The starting design is a 72-residue minibinder with three helices, directed against a cupin type-2 domain-containing protein from Agaricomycetes. Its second helix lies across strands and loops of the target, supported by the first helix and a long loop.

Target sequence: MTPSPLPDIRRVVTGHNANGEATIIRDEVLQPPDVAPIRGVFLTEGFPVQNDAELKSGAWEDSIASYKHLAAQEGAVSRIYDLPPGHVIPTHRTQTLDIGLVMKGSVTLSLENGETTILKVGDVIVQRGTLHGWKNDSSEWCRVLFVVLAAQPIEVNGKVLPESLPKAE

Starting binder sequence: QMTEKEKLIKYAKKQIELIENGNYDEVDYVGQIFVLTLFNNGYGLFTPPKDKQEQEELLKSYKEFLASLESQ

Predicted structure:
Amino acid sequence: MTPSPLPDIRRVVTGHNANGEATIIRDEVLQPPDVAPIRGVFLTEGFPVQNDAELKSGAWEDSIASYKHLAAQEGAVSRIYDLPPGHVIPTHRTQTLDIGLVMKGSVTLSLENGETTILKVGDVIVQRGTLHGWKNDSSEWCRVLFVVLAAQPIEVNGKVLPESLPKAE
Amino acid sequence: QMTEKEKLIKYAKKQIELIENGNYDEVDYVGQIFVLTLFNNGYGLFTPPKDKQEQEELLKSYKEFLASLESQ
């Protein structure tokens, strides 16, 4: 597998010192895992968000670093995804509200009704629990920031629209 | 130093072990979305398997991926 050629991402996290004063608690270049160019930005579990862990326990733990799931059941997950040319993420649904920003290149969104649109640098997507797929139709790597919020399942005619998994046909 | 291929072999074996032992919360669904969709042309599971059929499908996908790496 070819590593992503896209530039490093610096992450700055703020918090509070023991006197309750604003401070920087983490400043680092994000490292993707060995097998995927997918960088963890932040994980919070629960709403409203609690921003006081370092005051209660003496240290903030960077919980996104070891988080294995794509979404939290009662929280938010943010990651930055690098997709190589031609990469397809097949049609699926998650029980989430997804906010995405294209940082580099472009990506094609596809919906179950056959609609497609190309999202370019600076474009924003707000995905509201819809069945969808992604494809990088370009000859260049693309990069997308996502913030994924836990959401209630959607009901149509008394039936929950289920999470849907990609499968080869 | 491990090669990219050796890293992927180690990764795949670890996921197979976790799935076979029922440790679904430790399976790397983040890496999976990238690795299995590239290999399987869009096949993969984004959430823990719900039943034995989904477990078997996920195991099959990782075992095919591993076999592909080892045959290179």

On the second helix, Tyr29 and Val30 form backbone hydrogen bonds with target Lys68, while Ile33, Phe34, Thr37 and Leu38 cover a largely nonpolar surface that includes target Pro37, Leu70, His87 and Ile89. From the following loop, binder Phe46 reaches target Leu70, His92 and Pro166. All structures and effects on binding described here are computed, not measured.

Round 1 puts serine in place of Tyr29 and proline in place of Gly42, and is expected to reduce affinity. Serine keeps the backbone bond to target Lys68 but loses the ring's packing against Lys68 and His69, and binder Val30 also lets go of Lys68. This looser edge may be the cause, although the proline could also strain its loop.

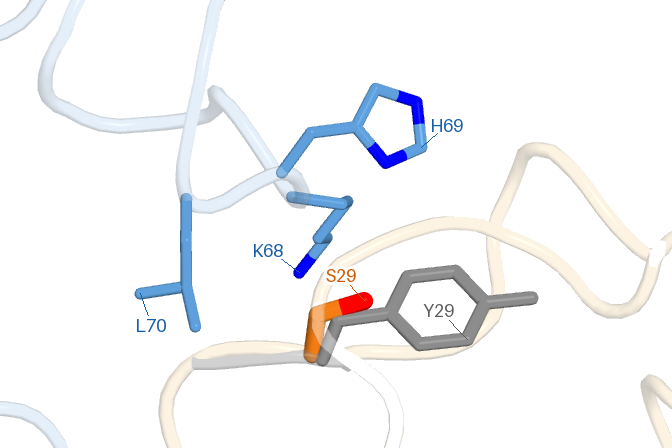
Serine in place of Tyr29 near target Lys68 and His69, with the old side chain gray, the new one orange and target residues blue. Dashes in these pictures mark polar contacts in a single prediction; the discussion ignores those that don't recur across predictions.

In round 2, methionine in place of Glu4 and phenylalanine in place of Ile33 are computed to be favorable. Phe33 keeps the contacts with target Leu70 and Ile89 and adds Tyr81, plausibly filling this hydrophobic patch more fully, and the backbone of binder Leu38 gains a hydrogen bond to target His87. Position 4 remains peripheral. Both mutations are carried forward.

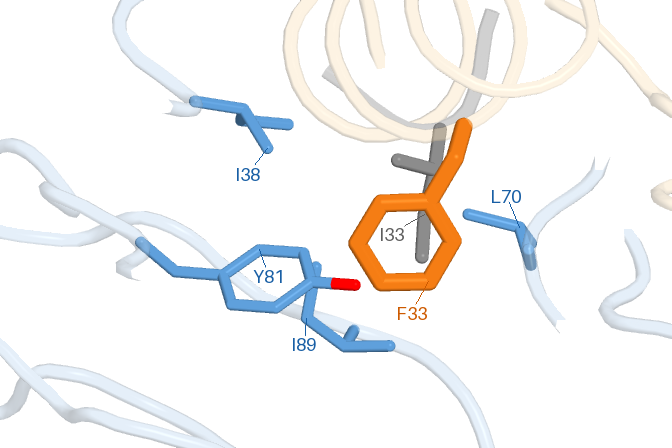
Phenylalanine in place of Ile33 among target Leu70, Tyr81 and Ile89.

Round 3 combines leucine in place of Val27, glutamate in place of Asp28 and methionine in place of Phe33, and is expected to reduce affinity sharply. The two loop positions only graze target Lys68, before and after. Met33 reaches target Pro166 but leaves Leu70 and Tyr81, suggesting that a flexible chain fits this patch less well.

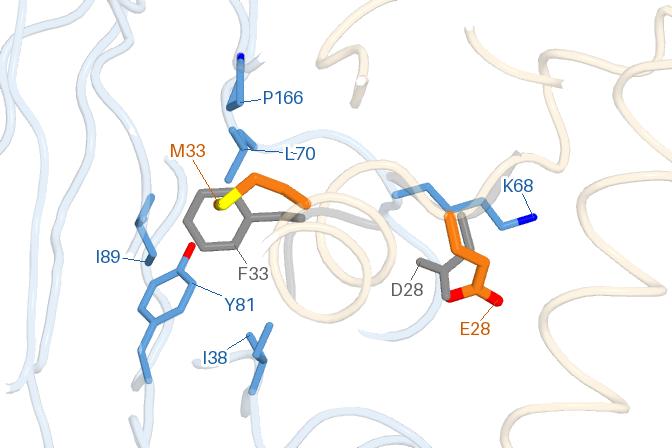
Methionine in place of Phe33 and glutamate in place of Asp28, with target Lys68, Leu70 and Tyr81.

Isoleucine in place of Val30 and alanine in place of Gly44, in round 4, are computed to be unfavorable. Ile30 adds target Leu70, Arg79 and Tyr81, but binder Phe33 loses Tyr81 and binder Thr37 loses target Ile89. The larger residue may gain contacts by displacing its neighbors. Ala44 hardly meets the target, but could restrict the loop.

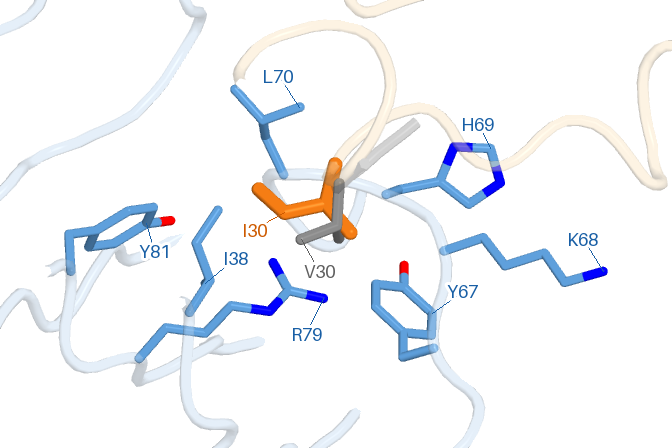
Isoleucine in place of Val30 beside target Ile38, Arg79 and Tyr81.

Round 5, with glutamine in place of Leu38 and aspartate in place of Asn40, is expected to reduce affinity. Gln38 hydrogen-bonds to target His87 and the Val88 backbone, but gives up Met1, and binder Thr37 loses its own bond to His87. The new polar contacts may not repay the cost of shedding water. Asp40 makes no lasting contact.

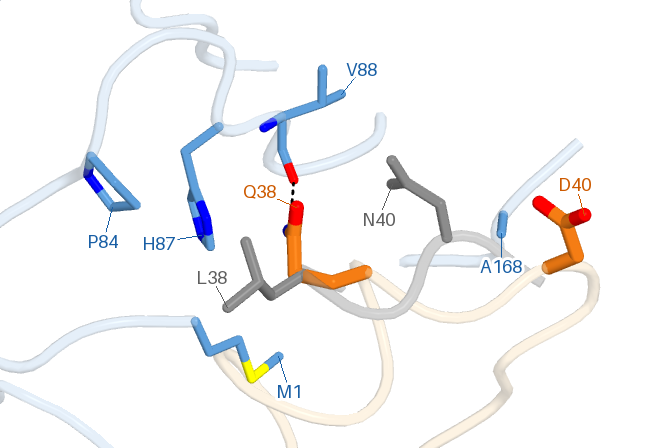
Glutamine in place of Leu38 and aspartate in place of Asn40, with target Met1, His87 and Val88.

Round 6 introduces isoleucine in place of Leu8, glutamine in place of Leu38 and phenylalanine in place of Tyr43, a set computed to be unfavorable. Ile8 picks up target Met1, and Phe43 shifts from target Pro166 and Lys167 to Leu165. Gln38 loses Met1 and rests on target His87 without hydrogen bonding, probably a poor exchange for leucine.

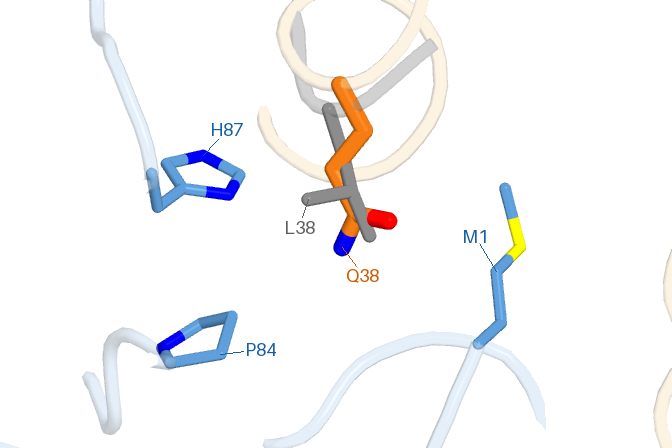
Glutamine in place of Leu38 near target Met1, Pro84 and His87.

In round 7, threonine in place of Val30, aspartate in place of Gly31 and proline in place of Gly42 are expected to reduce affinity. Thr30 trades packing against target Ile38 for hydrogen bonds to Arg79 and the nearby backbone. Asp31 lies against target Pro33, Val35 and Ala36, nonpolar residues that probably accommodate a charge poorly. Pro42 only brushes the target.

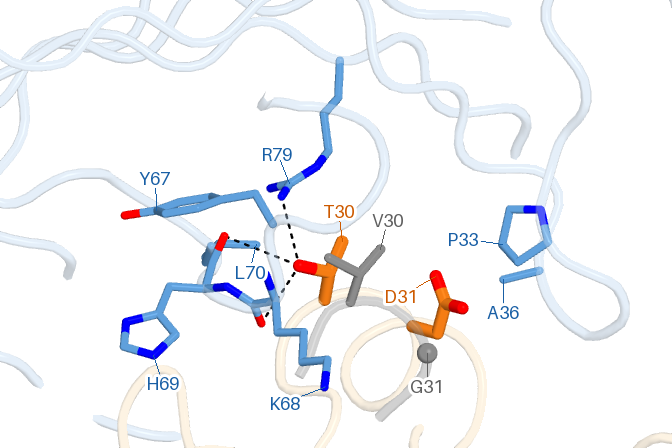
Threonine in place of Val30 and aspartate in place of Gly31, with target Pro33, Ala36 and Arg79.

Leucine in place of Phe34 and tryptophan in place of Tyr43 make up round 8, which is computed to be strongly unfavorable. Phe34 spans target Met1, Ala36, Pro37, Ile38, Pro84 and His87, whereas leucine meets only Ile38 and Tyr81. Losing that broad coverage is the likelier cause, though Trp43 also moves from target Pro166 toward Ala168.

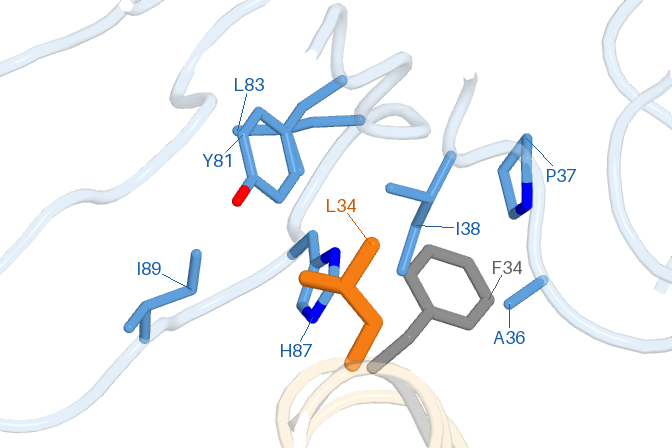
Leucine in place of Phe34 among target Pro37, Ile38, Tyr81 and His87.

Round 9 tests lysine in place of Leu8, phenylalanine in place of Tyr29 and valine in place of Leu38, and is expected to reduce affinity greatly. Lys8 leaves target Val35 for Met1, Phe29 stops packing against target Lys68, and Val38 loses the backbone bond to target His87. These modest shifts do not fully explain so large an effect.

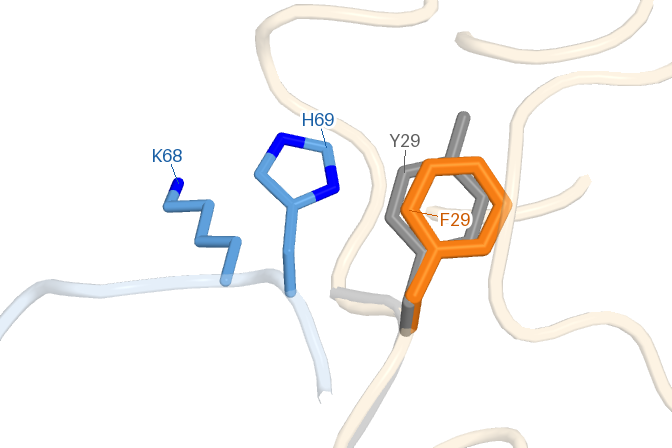
Phenylalanine in place of Tyr29 beside target Lys68 and His69.

Round 10 brings serine in place of Gly31, tyrosine in place of Phe34 and valine in place of Leu45, and is expected to enhance affinity. Tyr34 keeps a ring against target Ala36, Pro37, Pro84 and His87, and binder Val30 regains packing with target Lys68 and Arg79. Ser31 makes only glancing contact and Val45 releases target Leu165, so the source of the gain is unclear. All three mutations are carried forward.

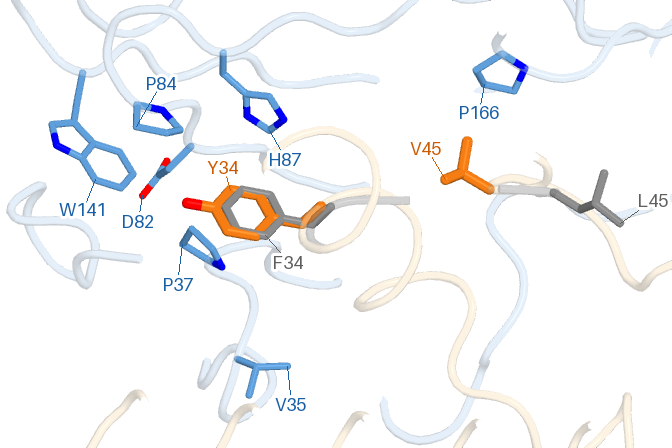
Tyrosine in place of Phe34 and valine in place of Leu45, with target Pro37, Pro84, His87 and Pro166.

In round 11, tyrosine in place of Thr37 and serine in place of Phe46 are computed to be highly unfavorable relative to the best design so far. Tyr37 reaches target Pro166 but forfeits the hydrogen bond to His87. Ser46 gains a backbone bond to target Leu70 yet no longer covers His92 or Pro166. Either loss could be responsible.

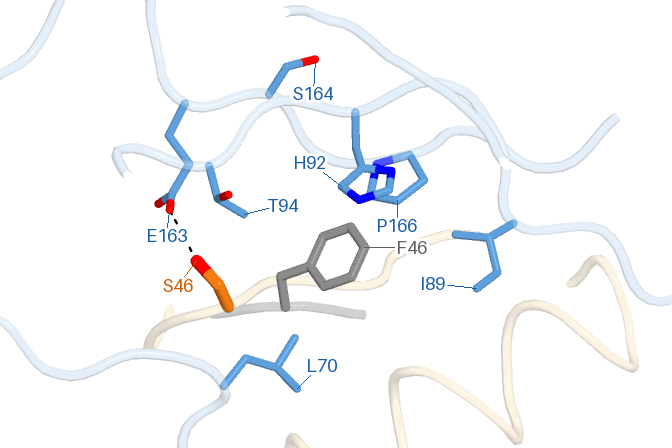
Serine in place of Phe46 near target Leu70, His92 and Pro166.

Serine in place of Asp28 and aspartate in place of Gly44, in round 12, are expected to reduce affinity severely. Both original residues sit in loops with little target contact. The variant cannot be placed reliably on the target, so contacts offer no explanation, although a disturbed loop shape is possible.

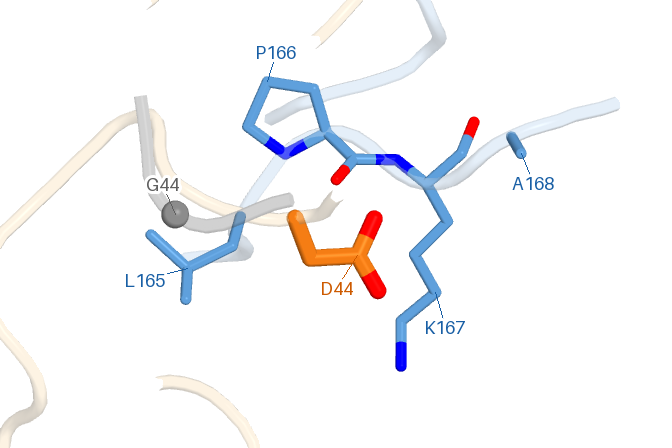
Aspartate in place of Gly44, with target Leu165 and Pro166.

Round 13 puts leucine in place of Glu26 and isoleucine in place of Phe33, and is expected to leave affinity about unchanged. Position 26 loses its salt bridge and backbone bond to target Lys68, and position 33 loses target Tyr81. A new bond from the binder's Asp25 backbone to target His69 may compensate. The result cautions against crediting round 2 to Phe33 alone, and neither mutation is kept.

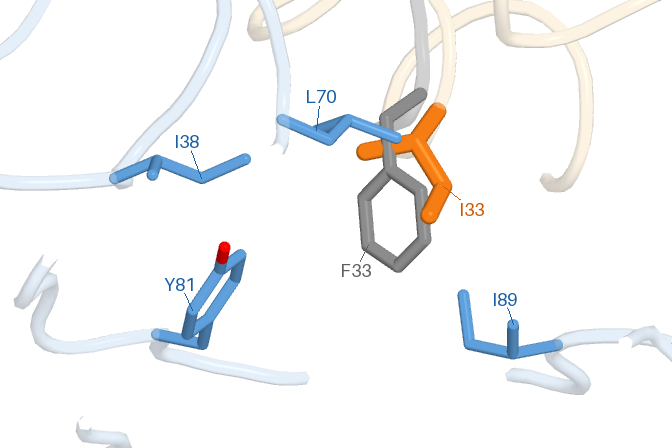
Isoleucine in place of Phe33 among target Leu70, Tyr81 and Ile89.

In round 14, aspartate in place of Glu26, tyrosine in place of Phe39 and lysine in place of Glu70 are computed to be roughly neutral. The salt bridge to target Lys68 again gives way as binder Asp25 bonds to target His69, suggesting that it is dispensable. Tyr39 settles against target Met1, and Lys70 has no stable contact. None is retained.

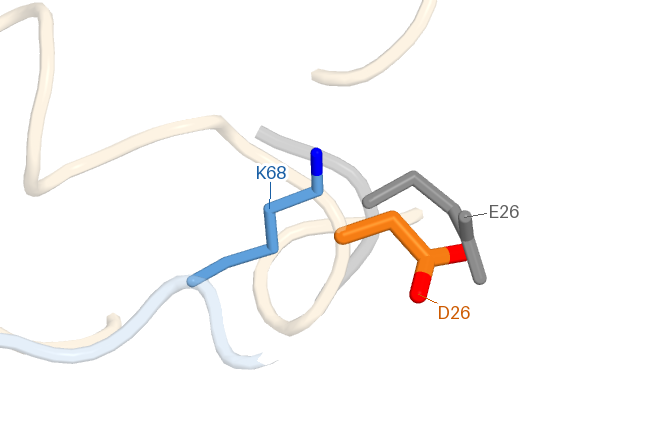
Aspartate in place of Glu26 beside target Lys68.

Round 15 combines alanine in place of Val30, glycine in place of Ser31 and glutamine in place of Leu38, and is computed to be strongly unfavorable. Ala30 keeps its backbone bond but loses packing against target Ile38, Lys68 and Arg79, while Gln38 leaves target Met1 and Pro84. Thinner packing at both sites is a plausible cause, and glycine may also loosen the helix.

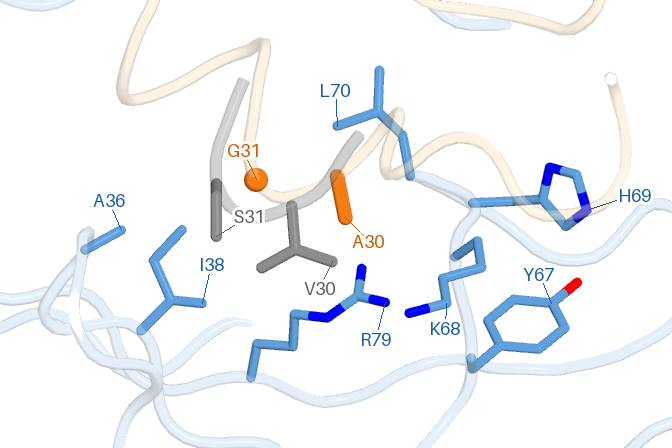
Alanine in place of Val30 and glycine in place of Ser31, with target Ile38, Lys68 and Arg79.

The best design overall comes from round 10 and carries Met4, Ser31, Phe33, Tyr34 and Val45. Together these mutations are expected to enhance affinity greatly over the starting design, and the interface is predicted with confidence.

Final binder sequence: QMTMKEKLIKYAKKQIELIENGNYDEVDYVSQFYVLTLFNNGYGVFTPPKDKQEQEELLKSYKEFLASLESQ

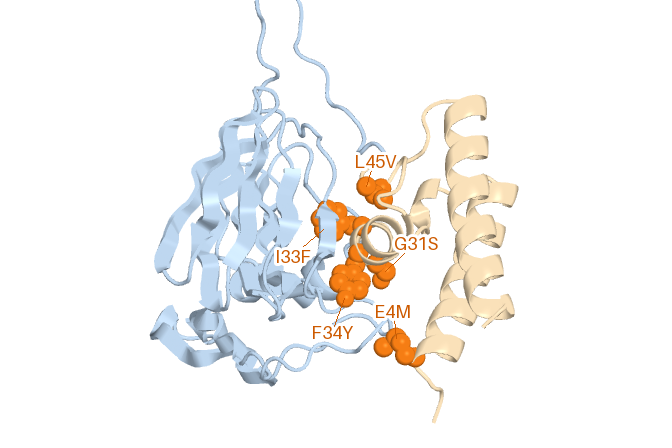
The final complex, with the target pale blue, the binder pale orange and side chains that differ from the start as orange spheres.

The predictions favor a closely fitted, mostly hydrophobic second helix, though each preference is inferred from mutations made in combination. Binder position 30 suits valine against target Ile38 and, with Tyr29, supplies backbone bonds to target Lys68. Position 33 takes phenylalanine or isoleucine against target Leu70 and Ile89, and position 34 an aromatic ring across target Pro37, Pro84 and His87. Thr37 provides a hydrogen bond to His87, Leu38 gives nonpolar cover beside it, and Phe46 extends the interface to target His92 and Pro166. Position 26 appears tolerant.

The predictions disfavor designs that resize Val30, put polar residues at binder positions 30 or 38, remove the rings at 29, 34 or 46, or replace the loop glycines at 42 and 44. On this surface, preserved packing is generally expected to serve affinity better than extra hydrogen bonds gained at its expense.